Q: The target is 3-oxoacyl-[acyl-carrier protein] reductase from Eurotiomycetes: MGCLEKKVIVVTGAGAGFGRGIVQRLTAESATVLAVDINEEANEETRSLCSLNPGAVGTLRADITQLSAWQNILSEALSLGNDRLDVVVNCAGVVHLAGPSHEMEEDEFDRVFRVNVKPLYLSTKVIVPWWKEHEKKGLFINLSSISEPRPRPNLVWYASSKGAVTVATKGLAAEYAVDGIRYNCIRPAVGETAMLGRVLGGQDTEEGRKKLLGTIPLGRVCQPSDVANMVCFLASDEAEFITGAAFDVDGGRGVS

The starting minibinder is: MTSKELFKKMAENNLELIIVIADDDKEGKKKLDKEFRELRKIRRELKEKGEFNEEDEYKYAQI

Modelled complex:
Amino acid sequence: MGCLEKKVIVVTGAGAGFGRGIVQRLTAESATVLAVDINEEANEETRSLCSLNPGAVGTLRADITQLSAWQNILSEALSLGNDRLDVVVNCAGVVHLAGPSHEMEEDEFDRVFRVNVKPLYLSTKVIVPWWKEHEKKGLFINLSSISEPRPRPNLVWYASSKGAVTVATKGLAAEYAVDGIRYNCIRPAVGETAMLGRVLGGQDTEEGRKKLLGTIPLGRVCQPSDVANMVCFLASDEAEFITGAAFDVDGGRGVS
Amino acid sequence: MTSKELFKKMAENNLELIIVIADDDKEGKKKLDKEFRELRKIRRELKEKGEFNEEDEYKYAQI
Repeated sequence: MGCLEKKVIVVTGAGAGFGRGIVQRLTAESATVLAVDINEEANEETRSLCSLNPGAVGTLRADITQLSAWQNILSEALSLGNDRLDVVVNCAGVVHLAGPSHEMEEDEFDRVFRVNVKPLYLSTKVIVPWWKEHEKKGLFINLSSISEPRPRPNLVWYASSKGAVTVATKGLAAEYAVDGIRYNCIRPAVGETAMLGRVLGGQDTEEGRKKLLGTIPLGRVCQPSDVANMVCFLASDEAEFITGAAFDVDGGRGVS
Repeated sequence: MTSKELFKKMAENNLELIIVIADDDKEGKKKLDKEFRELRKIRRELKEKGEFNEEDEYKYAQI
């Protein structure tokens, strides 16, 4: 695994879950990370968890659904990284309330696409021109989901938004390869969260956990570190020939 | 129900759905569909009052 020293990396959704784990892993590999989240307190918690790591962490509160936020993200990343930005990790995401697809509220549909998809467009719109103008190489790593190739009833619109992430990743990779700009995505399985223990701990805890784990051939839920390990590899110089790829970090769920 | 409590319940129901679908539990799905409709109503009410805050999701939604 290559060292990420001198890499300057933006991570969205940095305040919890996969994004938090990604920031922790990248700074352990000496990267300079701008941690971006709309929740300032959660974002600061992530930074404090990295205080002993060799890499550096800056924080920025931003609503990634706004064009102006991406202009600020670019400016802050360049300030933190001494006029360098190497990687953008689009990790922020939301899910709708699970229910029959025809009964979902329009504004919730709009929110899911606004948060999960629009930032790929906005980050491309803002950051690609900067890389091209300054003759820099760059990389986007986008978080999709195993829900895209394995959609479930009642979560169809969330899965659709993640399908859009995967398609955009492939199309943008093809378009910008000539400029040395790469795009890849990761499709994680259901992750370990504080809520998972409560759902499984309510009724028949061991039986519920067994049923959930039975859907995952490797027999455990995805941890933030599982995703972070893939992000670290993709951000490293060893991944230079990889673009337009989707990586299932799912314990085999996609083929079970 | 507050905005935070709504997101907590949404996350719990979304996780329970994974189990219900894996088991082909048709009665469990009907129950979750009913709970969805109740939570949808609560979400509408919170939005009408200006009490729905999307930032409350940050600790609960991981799918």

A: All the structures and binding effects discussed here come from computation, not from measurement.

Q: Does E16T strengthen or weaken the predicted complex?

A: It weakens it. Glu16, in the binder's first helix, only grazes the target's Val199, yet with threonine the binder has no reliable placement. So small a contact doesn't explain the loss, though β-branched threonine may suit the helix less well. The starting design remains the template.

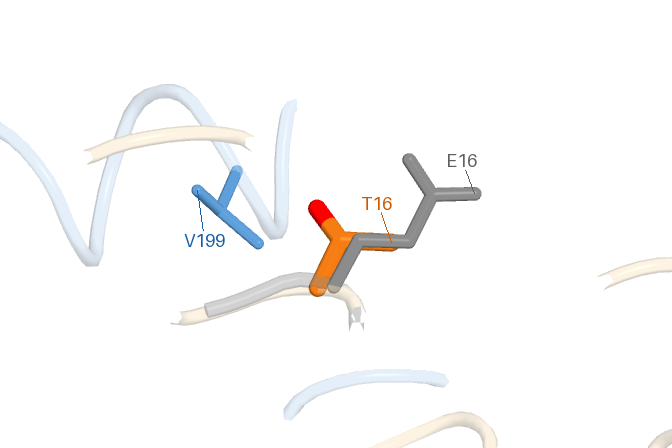
E16T beside the target's Val199, with the old side chain in gray, the new one in orange and target residues in blue. The close-ups each come from a single predicted structure, whose polar contacts are dashed; the text follows the consensus of the predictions, so the two can differ.

Q: Would M10L+E57I be preferred over the template?

A: No, the template is predicted to bind far better. The binder's Met10, in the first helix, rests against the target's Leu97, while its loop residue Glu57 touches the target's Val94 and forms a salt bridge with Arg111. The variant's position is uncertain. Isoleucine cannot make that bridge, but either mutation could be responsible.

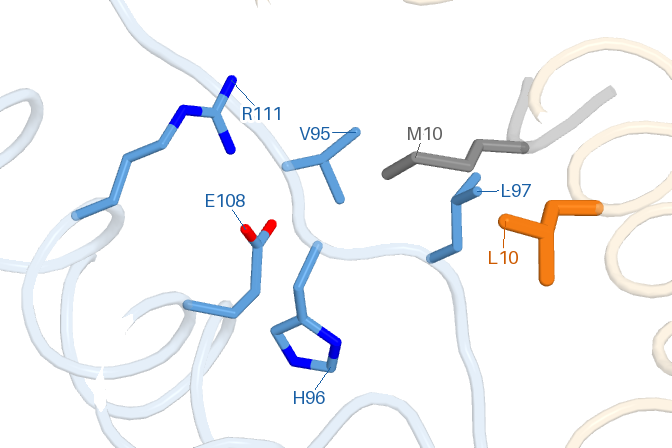
M10L with the target's Val95, His96, Leu97, Glu108 and Arg111.

Q: M10K: keep or toss?

A: Keep; predicted binding improves. Lysine retains the contact with the target's Leu97 and adds contact with His96, a hydrogen bond to the Val95 backbone and a salt bridge with Glu108, which the binder's Arg43 gives up. A long chain with a charged tip seems to suit this partly polar spot, despite the target's Arg111 nearby. This becomes the template.

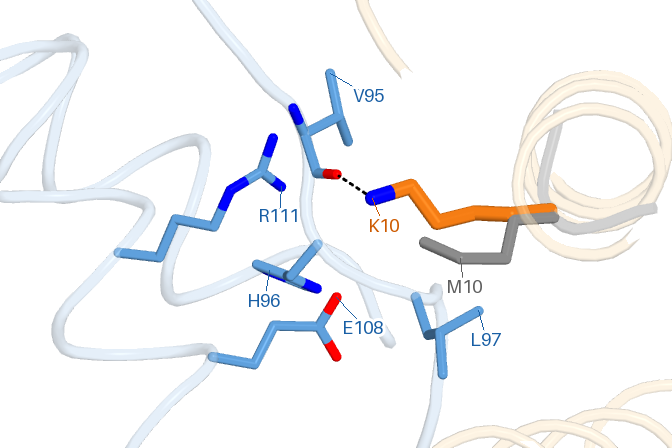
M10K with the target's Val95, His96, Leu97, Glu108 and Arg111.

Q: Say we add E57D. Gain, loss or no real change?

A: A large predicted gain, and it is carried forward. Aspartate keeps the salt bridge with the target's Arg111 and now lies against that residue instead of Val94. Elsewhere, the binder's Gln62 reaches the target's Phe18, and its Lys10 loses the bridge to Glu108. The shorter acid may seat the loop better, though the contacts only partly explain so large an effect.

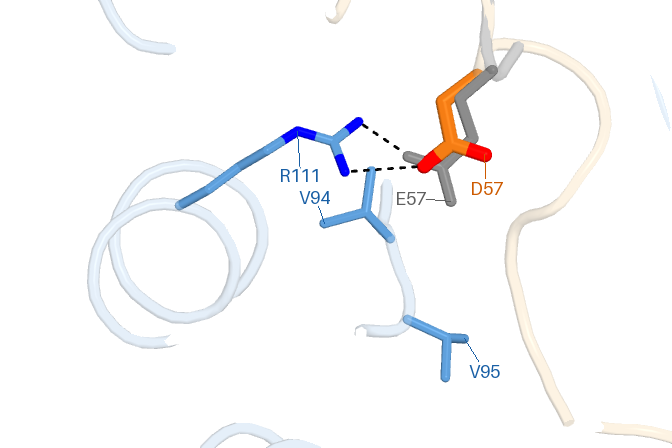
E57D with the target's Val94, Val95 and Arg111.

Q: Does E12G+D33T reduce affinity?

A: Yes, predicted affinity falls sharply, and no dependable binding arrangement emerges. In the template, Glu12 in the first helix meets the target's Met195 and pairs with Arg198. Asp33, in the second helix, touches the target's Pro100 and hydrogen-bonds to Asn154. Glycine removes a side chain and tends to loosen helices, while threonine changes the hydrogen-bonding group, but their effects can't be separated.

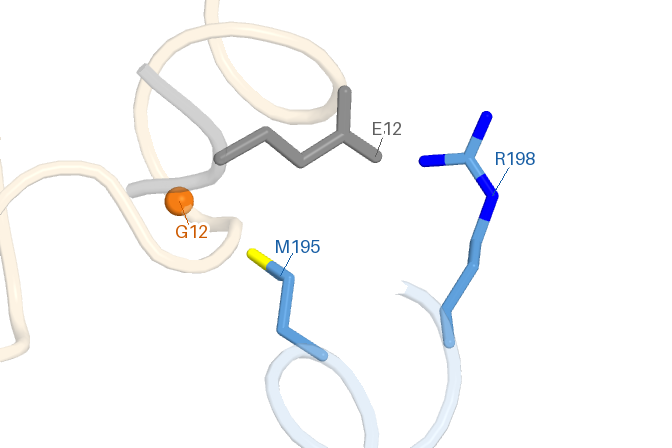
E12G with the target's Met195 and Arg198, the variant overlaid on the template's pose.

Q: Should I expect F7K+Y60L to leave binding intact, or change it?

A: Expect a change, much for the worse. Phe7, in the binder's first helix, just brushes the target's Arg111, and lysine makes no lasting contact. In the loop, Tyr60 leans on the target's Met195, whereas leucine only skims Gly93. The binder's Tyr58 picks up contacts with the target's Ile38, Val94 and Val115, suggesting a shifted loop. Losing either aromatic ring could matter, so the template stays.

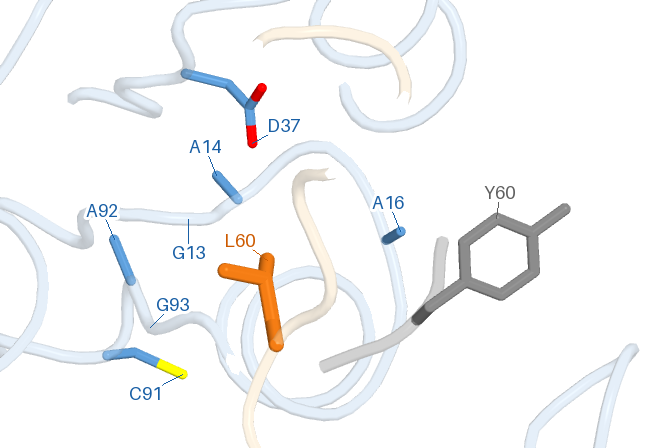
Y60L with the target's Gly13, Ala14, Ala16, Asp37, Cys91, Ala92 and Gly93, the old binder overlaid on the new pose.

Q: Does I21L strengthen or weaken the complex?

A: Neither, by the prediction. At this first-helix position both side chains touch the target's Pro153. Leucine also reaches Arg152, while the binder's Lys8 loses contact with Met195. Either similarly sized hydrophobic residue appears to serve, and the template keeps isoleucine.

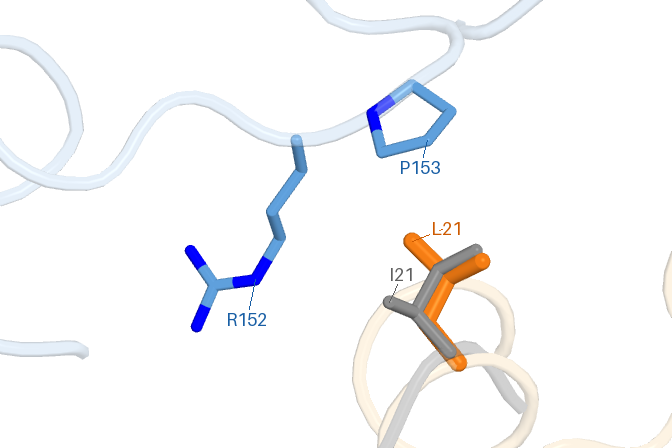
I21L with the target's Arg152 and Pro153.

Q: Would N14E+D33R be favored over the template?

A: No, it is predicted to bind far worse, with no trustworthy pose. The binder's Asn14, in the first helix, hydrogen-bonds to the target's backbone at His96 and Ala98. Its amide can both donate and accept, whereas charged glutamate only accepts. Arginine at binder position 33 puts a long positive chain where a short acid bonds to the target's Asn154. Either or both could disrupt the fit.

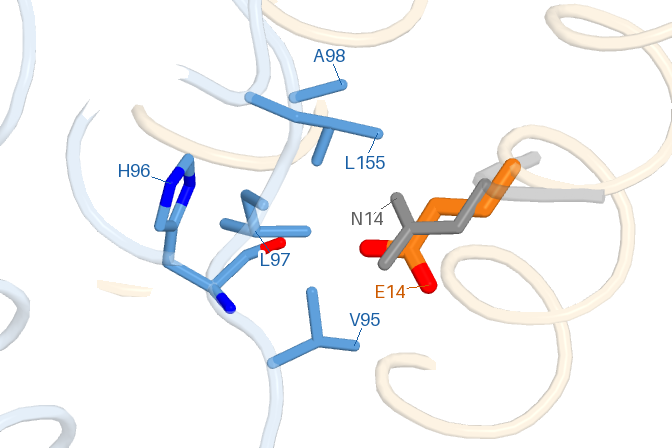
N14E with the target's Val95, His96, Leu97, Ala98 and Leu155.

Q: E54D: keep or toss, binding-wise?

A: Either, as predicted binding is about the same. The binder's loop residue Glu54 forms salt bridges with the target's Arg111 and Arg114. Shorter aspartate loses Arg114 but keeps its interactions with Arg111, including a backbone hydrogen bond. The second bridge seems dispensable. Glu54 stays in the template.

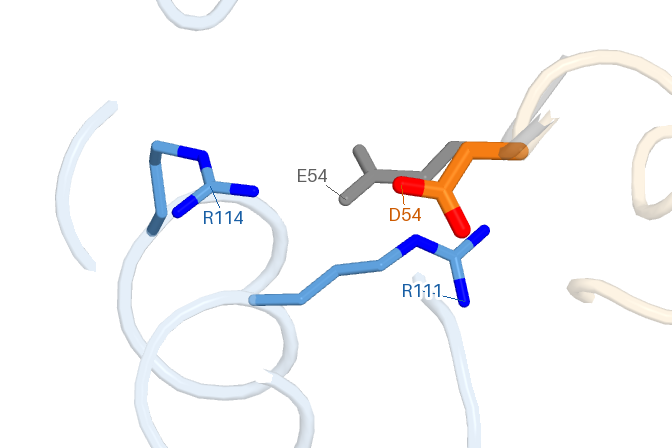
E54D with the target's Arg111 and Arg114.

Q: Suppose we introduce D23A+A61P. Gain, loss or no real change?

A: A predicted gain, making this the new template. At the end of the binder's first helix, Ala23 still touches the target's Lys211 but loses aspartate's salt bridge. In the loop, Pro61 meets the target's Thr193, where alanine met Gly93. The binder's Gln62 leaves Phe18, contacts Gly93 and hydrogen-bonds to the target's Lys162 and Cys91 backbone. Proline's rigidity may position that neighbor, but neither mutation is tested alone.

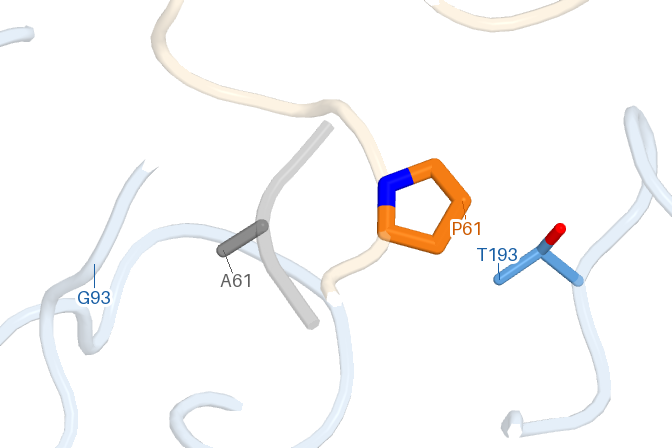
A61P with the target's Gly93 and Thr193.

Q: Does D57A lower affinity?

A: Yes, greatly, in the prediction. Alanine loses the salt bridge with the target's Arg111 and makes only glancing contact with it and Val94. The binder's Tyr58 shifts from the target's Asn39 and Ala42 to Ile38 and Val94, and Lys10 regains its bridge to Glu108 without rescuing the design. This single change suggests that the acid anchors the loop, so Asp57 stays.

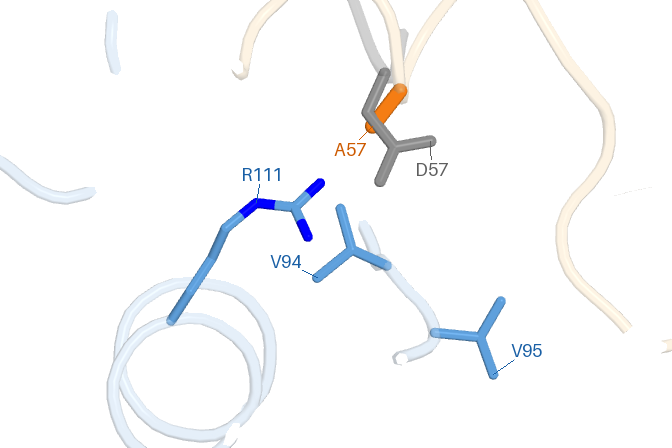
D57A with the target's Val94, Val95 and Arg111.

Q: Should I expect L17F+I21L to preserve binding, or alter it?

A: Expect it to stay about the same. Leu17, in the binder's first helix, sits against the target's Asn154 and Leu155. Phenylalanine adds Ala98 and Pro153, and Leu21 again adds Arg152, but the binder's Phe36 loses contact with Ala98. This surface apparently accepts more bulk without rewarding it, and the template is unchanged.

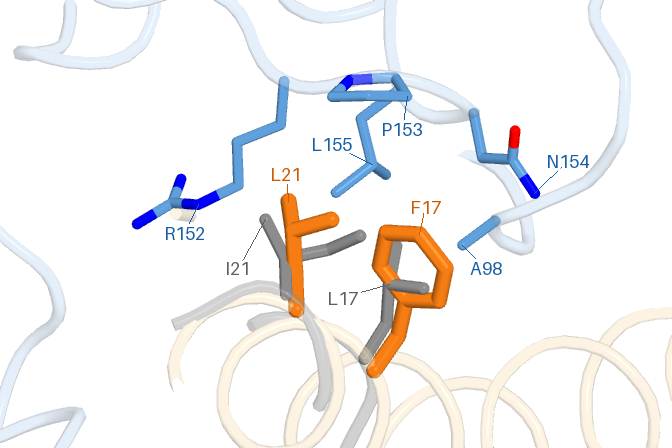
L17F+I21L with the target's Ala98, Arg152, Pro153, Asn154 and Leu155.

Q: Does L6Y+L17F make the complex stronger or weaker?

A: Neither, as modelled. Leu6, in the binder's first helix, has no persistent target contact, and tyrosine only just reaches the target's Leu97 and Glu108. Phe17 again gains Ala98 and Pro153, this time losing Leu155. The added rings seem to offer little, and neither is adopted.

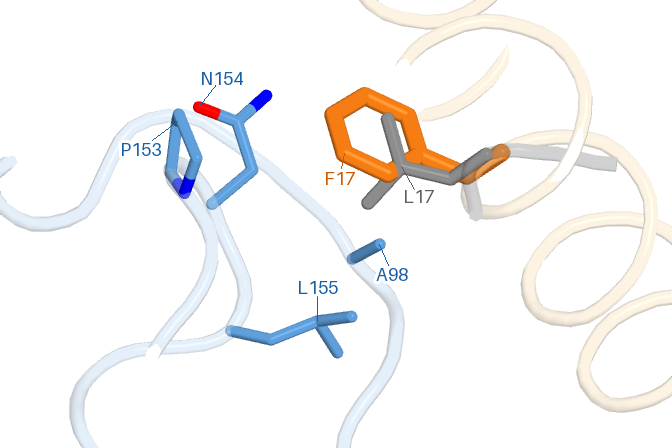
L17F with the target's Ala98, Pro153 and Asn154.

Q: Would A22H be preferred over the template?

A: No, the template's predicted binding is far better. Ala22, late in the binder's first helix, nestles against the target's Leu212. With histidine, the binder cannot be placed with confidence. A bulky polar ring probably doesn't fit where a methyl group meets this hydrophobic side chain.

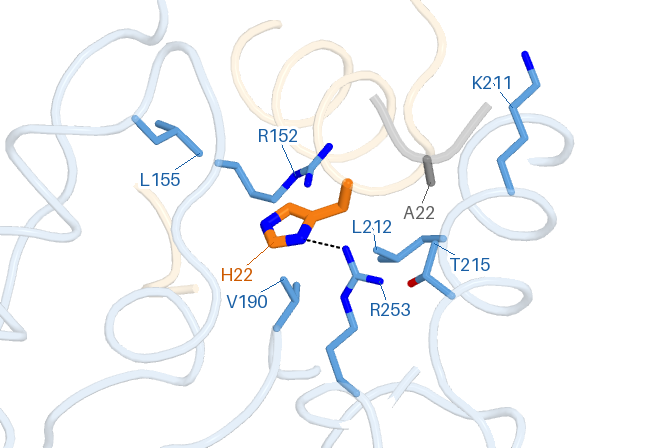
A22H with the target's Arg152, Leu155, Val190, Lys211, Leu212, Thr215 and Arg253.

Q: D33E: keep or toss?

A: Either; predicted binding hardly moves. Glutamate preserves both the contact with the target's Pro100 and the hydrogen bond to Asn154, so the site seems to accept an acid of either length. That fits the losses in the designs carrying threonine or arginine here, without proving their cause. The template retains Asp33.

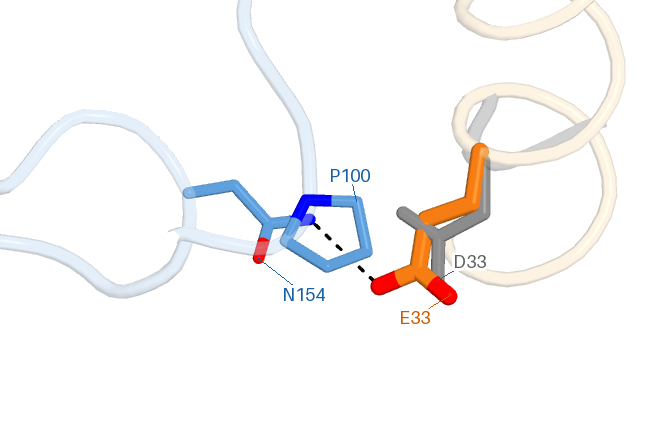
D33E with the target's Pro100 and Asn154.

Q: Say we put in F52Y. Gain, loss or no real change?

A: No real change is predicted. The binder's loop residue Phe52 has no consistent target contact, and tyrosine merely grazes the target's Arg111. The added hydroxyl appears to find no useful partner, so phenylalanine stays.

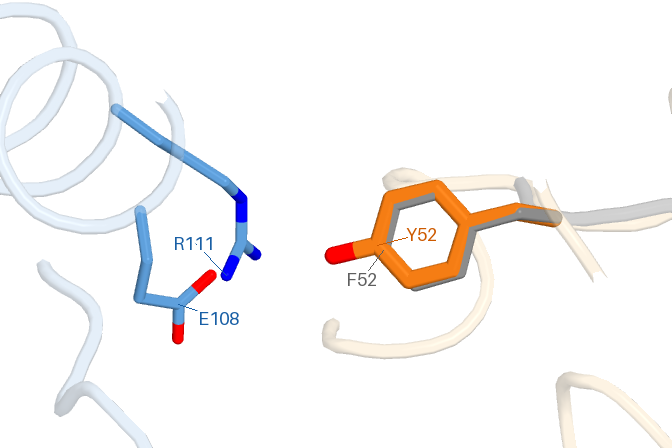
F52Y with the target's Glu108 and Arg111.

Q: Which design is best overall?

A: The one carrying M10K+D23A+E57D+A61P, which has a confidently modelled interface and is predicted to bind far better than the start. Its sequence is: MTSKELFKKKAENNLELIIVIAADDKEGKKKLDKEFRELRKIRRELKEKGEFNEEDDYKYPQI

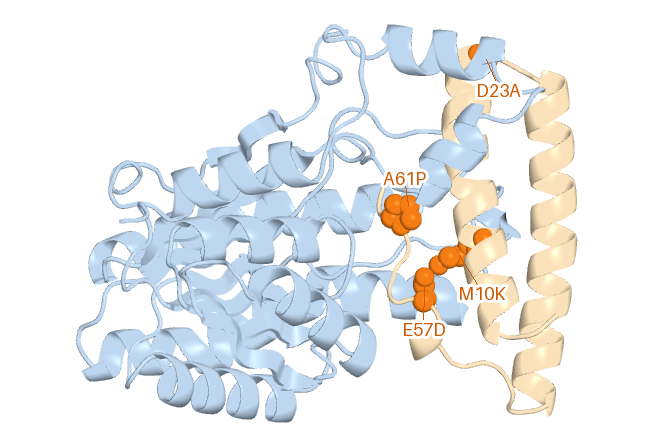
The final complex, with the target in pale blue, the binder in pale orange and side chains that differ from the start as orange spheres.

Q: What does this target want from a binder?

A: In the loop, the predictions favor an acid at binder position 57 facing the target's Arg111, with aspartate well ahead of glutamate. Either acid serves at 54. Pro61, favored together with Ala23, accompanies hydrogen bonding by Gln62.

In the first helix, they favor lysine at 10 and a small residue at 22. The binder's Asn14 bonds to the target's backbone, and its Leu15, Ile18 and Ile19 cover a largely hydrophobic surface including Val190, Met195 and Val199. Positions 17 and 21 tolerate the hydrophobic swaps tried.

The second helix takes either acid at 33. Its Phe36 lies along the target's stretch from Leu97 to Pro100, while Arg37, Arg40, Arg43, Arg44 and Lys47 pair with the target's Glu103, Glu105 and Asp107, though these binder residues are untested by mutation.

The predictions argue against removing the charge at 57, crowding 22 or placing threonine at 16. Replacing Phe7, Glu12, Asn14 or Tyr60, or dropping the acid at 33, also looks risky, although that evidence comes only from paired mutations.